# Side-chain requirements for a minibinder against a DUF2795 protein

The site on this DUF2795 domain-containing protein from Halobacteriales poses a mixed chemical problem. It consists mostly of loops in which nonpolar side chains lie beside acidic ones, so a binder must cover the former without stranding the latter away from water or a polar partner.

Target sequence: MPQQIDLAAVEAALEDLSYPVLRPDAATEFAHCTLVLDDGEANLGQLISETDSDAFDSAAALRTELDEALAKDGVDAT

Starting 70-residue minibinder: SREDKLRRLFLFFSKRGGISEEEAERVVDEVLASDLSLEEKIDALAEEQKKAGVSEEMQEKSYRLMRKLQ

The binder meets the site with helices 1 and 4, which face the target's nonpolar P20, L22 and A55 and its acidic D25, D54 and D57. All structures and binding effects here are computed, not measured, and may be mistaken. Every mutation is in the binder, and each variant is compared with the current lead, initially the starting design.

## 1. F12Y/F13R/L69R

In helix 1, F12 contacts target L22, P24 and D54, and F13 also meets D54. In helix 4, L69 rests against target P20. Engineered into the current lead, F12Y/F13R/L69R is predicted to loosen binding. No reliable bound structure emerges. Making these nonpolar contacts more polar may be costly, but the individual effects cannot be separated.

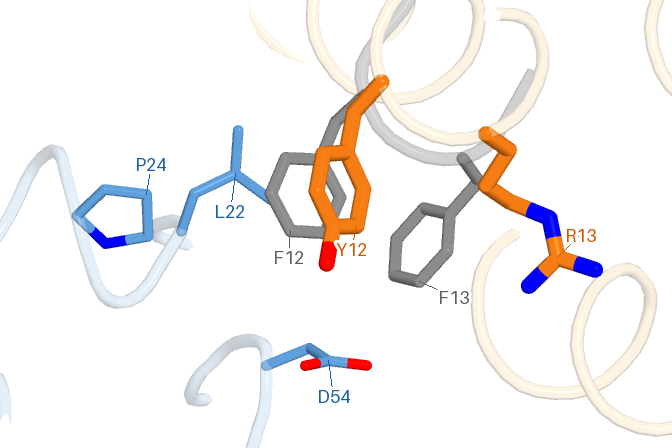
F12Y/F13R is overlaid on the lead's pose near target L22, P24 and D54, with old side chains gray, new ones orange and target residues blue. Each close-up shows one of several predicted models, with close polar atoms joined by dashes; a bond that most other predictions lack is treated as absent in the text.

## 2. F12M/K61F/L65E

Methionine replaces the F12 ring beside target L22, P24 and D54. In helix 4, K61 only grazes target D54, while L65 contacts target A55. Our model estimates that F12M/K61F/L65E diminishes binding. The variant's placement is uncertain, although a new carboxylate near an acidic loop is a plausible liability.

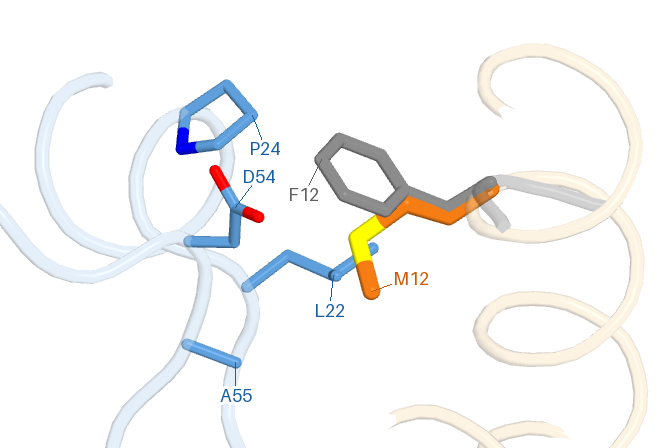
F12M is superimposed on the lead's pose beside target L22, P24, D54 and A55.

## 3. L9P/K61I/K68R

L9 in helix 1 lies against target L22. In helix 4, K61 brushes target D54, and K68 contacts target P20 and D57. The modeled complex suggests that L9P/K61I/K68R loosens binding relative to the current lead, though its contacts are unresolved. Proline lacks a backbone amide hydrogen and may disrupt helix 1. The starting design remains the lead.

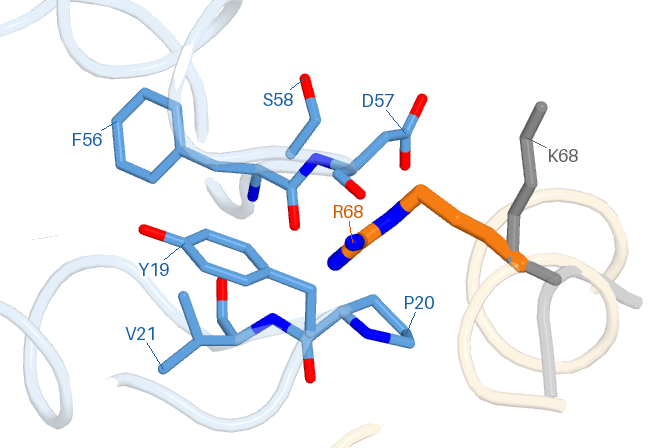
K68R is placed on the lead's pose among target Y19, P20, V21, F56, D57 and S58.

## 4. F12V

This mutation exchanges the ring that contacts target L22, P24 and D54 for a small, branched side chain. Next to the current lead, the F12V variant is predicted to bind better. V12 keeps the contact with target D54, binder F13 loses its own, and binder L65 now reaches target F56 and D57. Less bulk on helix 1 may let helix 4 settle closer to the target. F12V is carried forward.

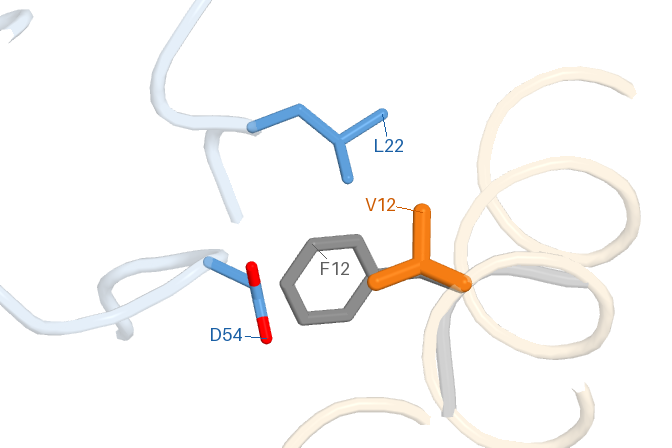
F12V appears with target L22 and D54, with the previous binder overlaid on the new pose.

## 5. K5Y/L9W/V12H

Along helix 1, K5 hydrogen-bonds to the backbone of target S18 and P20, L9 touches target L22, and V12 meets target D54. The computed verdict on K5Y/L9W/V12H is greatly reduced binding. No dependable pose is found. The three rings may crowd this face of the helix, and the lysine's hydrogen bonds are probably lost.

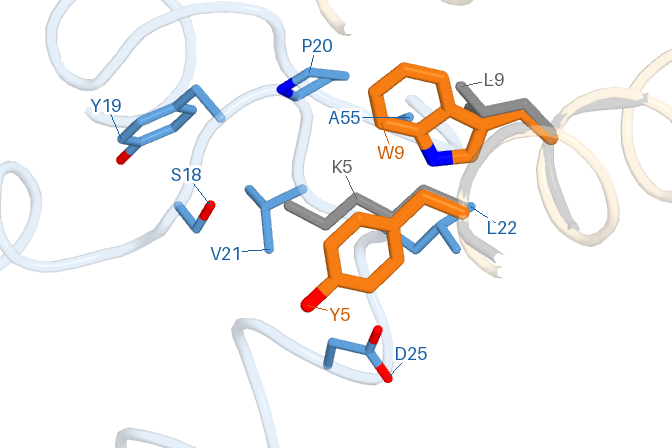
K5Y/L9W is overlaid on the lead's pose with target S18, Y19, P20, V21, L22, D25 and A55.

## 6. K5R/R16Y/Q59F

K5 bonds to the target backbone at S18 and P20. R16, also in helix 1, lies against target D54 and forms a salt bridge with it, close to the like charge of target R23. Q59 in helix 4 has no persistent target contact. K5R/R16Y/Q59F is predicted to be strongly unfavorable for binding. The new contacts cannot be assigned, but losing the salt bridge or altering the hydrogen-bond geometry could contribute.

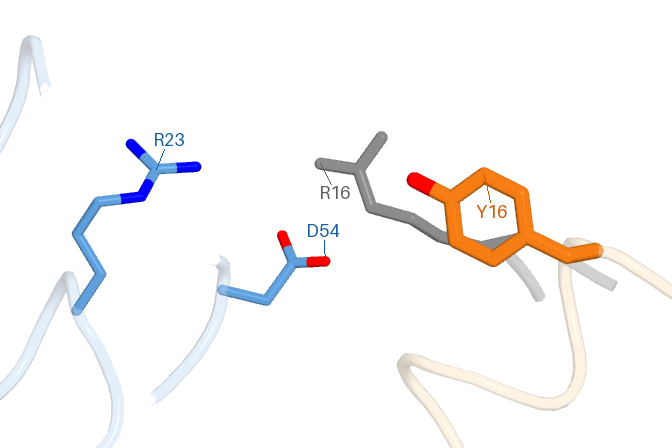
R16Y is superimposed on the lead's pose near target R23 and D54.

## 7. L65F

L65 in helix 4 lies along target A55, F56 and D57. Engineered into the current lead, L65F tightens predicted binding. F65 covers the same residues, binder L9 gains contact with target P20, and binder K68 gains a hydrogen bond to the backbone of target D57. Binder R16 keeps its salt bridge to target D54, but no longer presses against it or sits close to target R23. The broader ring probably fits the loop better and adjusts how the binder sits. L65F joins F12V in the lead.

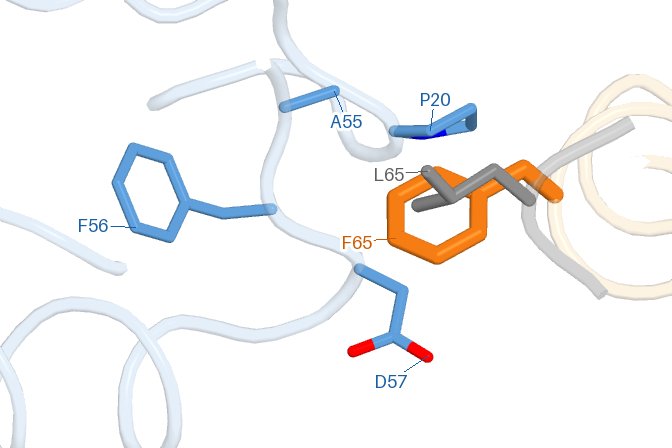
L65F is shown with target P20, A55, F56 and D57.

## 8. V12D

In the current lead, V12 touches target L22 as well as D54. Our model estimates that V12D sharply diminishes binding, and it yields no trustworthy placement. Aspartate is close to valine in size, so the likely problem is its negative charge, set between a nonpolar side chain and another carboxylate. Small size alone appears insufficient here.

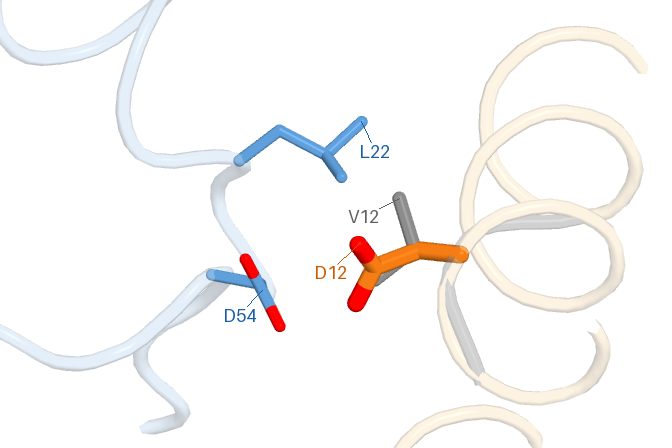
V12D is placed on the lead's pose beside target L22 and D54.

## 9. F65E

Glutamate replaces the ring that covers target A55, F56 and D57. Modeling suggests that F65E, versus the current lead, greatly loosens binding. The bound arrangement is uncertain. The mutation probably carries a double cost, removing a broad nonpolar surface and bringing negative charge toward target D57.

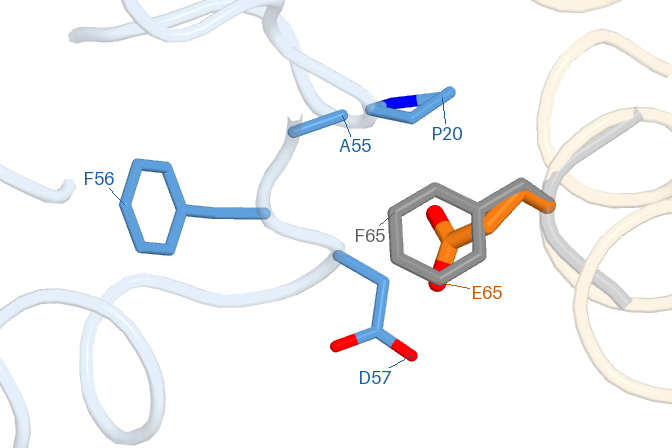
F65E is overlaid on the lead's pose with target P20, A55, F56 and D57.

## 10. L9T/R16Y/F65Q

L9 contacts target P20 and L22, R16 pairs with target D54, and F65 spans target A55 through D57. Next to the current lead, the L9T/R16Y/F65Q variant is expected to bind far worse. It has no well-defined pose. Two nonpolar side chains become polar as a salt-bridging charge disappears, and any of these changes could contribute.

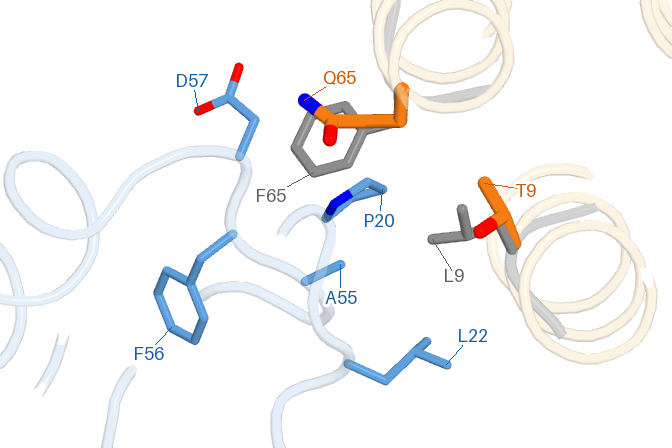
L9T/F65Q is superimposed on the lead's pose near target P20, L22, A55, F56 and D57.

## 11. R8M

R8 in helix 1 rests against target L22 and forms a salt bridge with target D25. The predicted verdict on R8M is greatly reduced binding. M8 still touches target L22 but cannot form the salt bridge, and binder L9 loses contact with target P20. Because the L22 contact survives, the arginine's charge appears to be its important feature, perhaps also holding helix 1 in position.

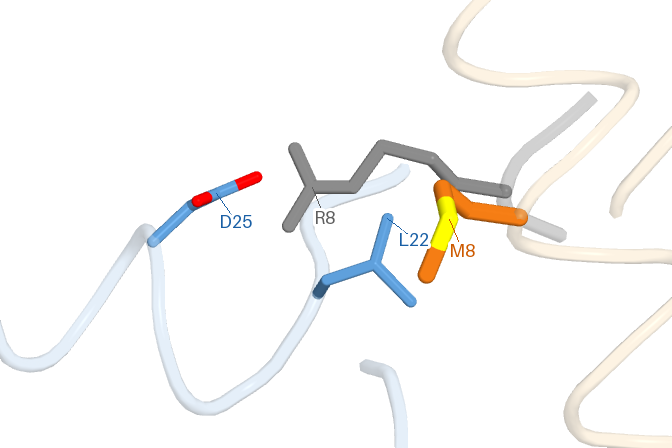
R8M is shown beside target L22 and D25.

## 12. L9F

L9 sits against target P20 and L22, and phenylalanine offers a larger nonpolar surface. L9F is computed to be strongly unfavorable for binding. F9 retains those contacts and adds target V21 and A55, while binder R16 comes to rest against target D54. Binder K68 trades its hydrogen bond to the backbone of target D57 for a salt bridge with that residue. The added contacts do not explain the result, although the ring may strain the fit.

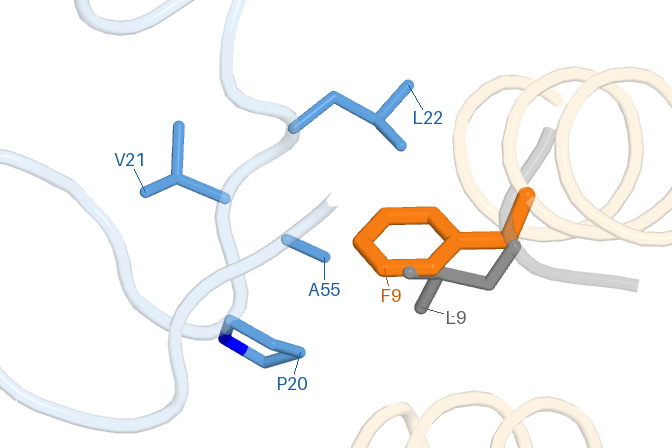
L9F appears among target P20, V21, L22 and A55.

## 13. K5L/V12G/F65E

K5 touches target P20 and hydrogen-bonds to the backbone there and at S18. V12 meets target L22 and D54, and F65 covers target A55 through D57. Engineered into the current lead, K5L/V12G/F65E is predicted to loosen binding severely. No reliable contacts can be read. F65E causes a large predicted loss by itself, so this variant says little about the other two mutations.

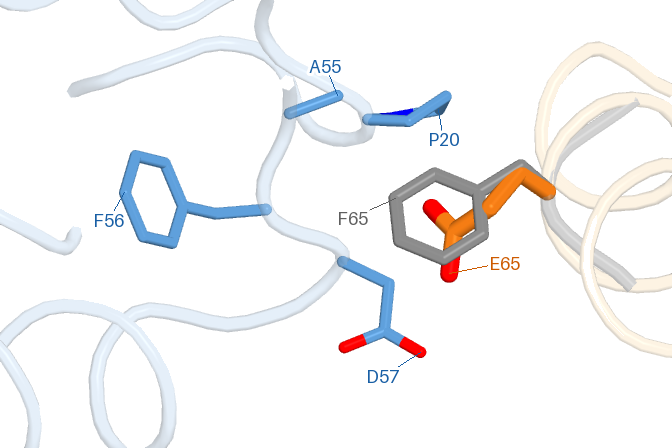
F65E from this variant is placed on the lead's pose near target P20, A55, F56 and D57.

## 14. L9V

This mutation shortens the side chain that contacts target P20 and L22. Our model estimates that L9V greatly diminishes binding. The binder's position is unresolved. Valine may fall short of the target surface, and it favors helices less than leucine does. Together with L9F, this suggests that position 9 depends on shape as well as nonpolar character.

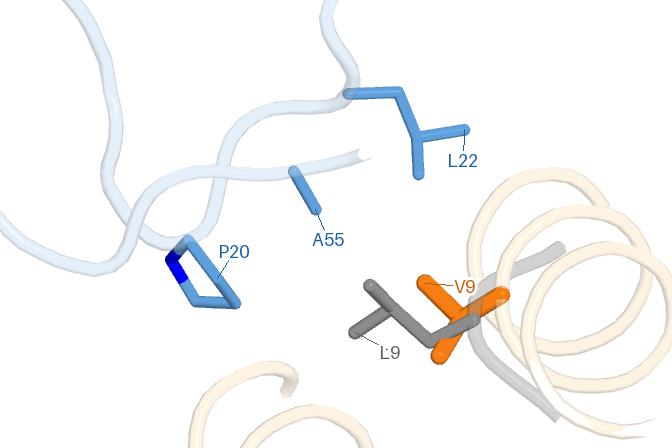
L9V is overlaid on the lead's pose beside target P20, L22 and A55.

## 15. F10Y/M58R/K68L

Neither F10 in helix 1 nor M58 in helix 4 makes lasting contact with the target. K68 lies against target P20 and D57 and hydrogen-bonds to the D57 backbone. The modeled complex suggests that F10Y/M58R/K68L tightens binding relative to the current lead. L68 touches the same residues without the hydrogen bond, while Y10 and R58 still have no steady partner on the target. Leucine may suit the proline ring better, and R58 could add distant attraction to the acidic target, but no mutation is isolated. All three are carried forward.

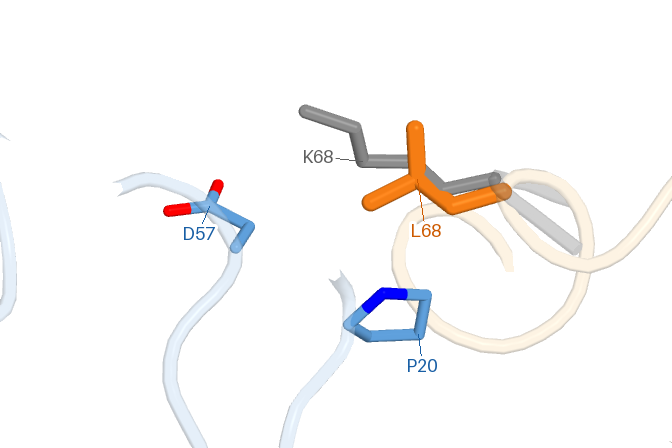
K68L is shown with target P20 and D57.

## 16. F65V

F65 now contacts target P20 along with A55, F56 and D57. Next to the current lead, the F65V variant is predicted to bind far worse. V65 reaches only target P20, and binder R16 again lies against target D54 and near the positive charge of target R23. Valine is probably too short to cover the loop, consistent with the predicted preference for phenylalanine over leucine. The lead keeps F65.

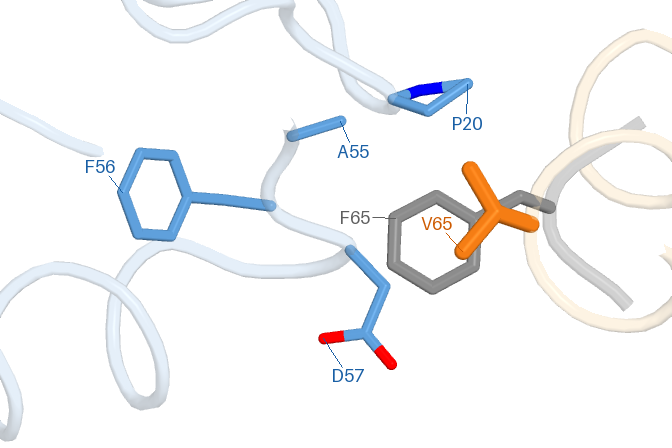
F65V appears with target P20, A55, F56 and D57.

## The final design

The best design overall is variant 15, which carries F10Y/F12V/M58R/L65F/K68L and is predicted to bind far better than the starting design. Its interface is modeled with confidence and also includes a salt bridge between binder R64 and target D57.

Final sequence: SREDKLRRLYLVFSKRGGISEEEAERVVDEVLASDLSLEEKIDALAEEQKKAGVSEERQEKSYRFMRLLQ

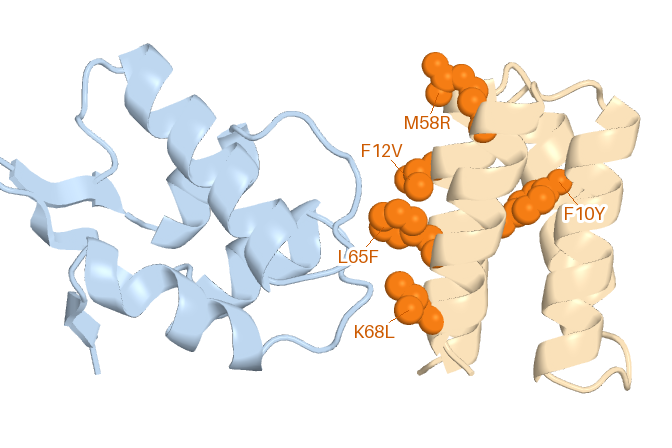
The final complex shows the target in pale blue and the binder in pale orange, with side chains that differ from the start as orange spheres.

## What this target wants from a binder

The predictions favor a closely fitted nonpolar center. On helix 1, that means leucine at position 9 against target P20 and L22, and a compact valine at position 12 beside target L22 and D54. On helix 4, it means phenylalanine at position 65 across target P20 and A55 through D57. Binder L68 and L69 also cover target P20, although neither position is tested alone.

Around this center, the favored design places positive side chains. Binder R8 pairs with target D25, R16 with target D54 and R64 with target D57, while binder K5 hydrogen-bonds to the target backbone at S18 and P20. The evidence is strongest for R8, since K5 and R16 change only in combinations and R64 is never varied.

The predictions argue against acidic residues at binder positions 12 and 65, loss of the charge at 8, a bulky ring at 12 and a short side chain at 65. At position 9 they disfavor both the larger and the smaller substitutes tested for leucine, even when the substitute touches more of the target.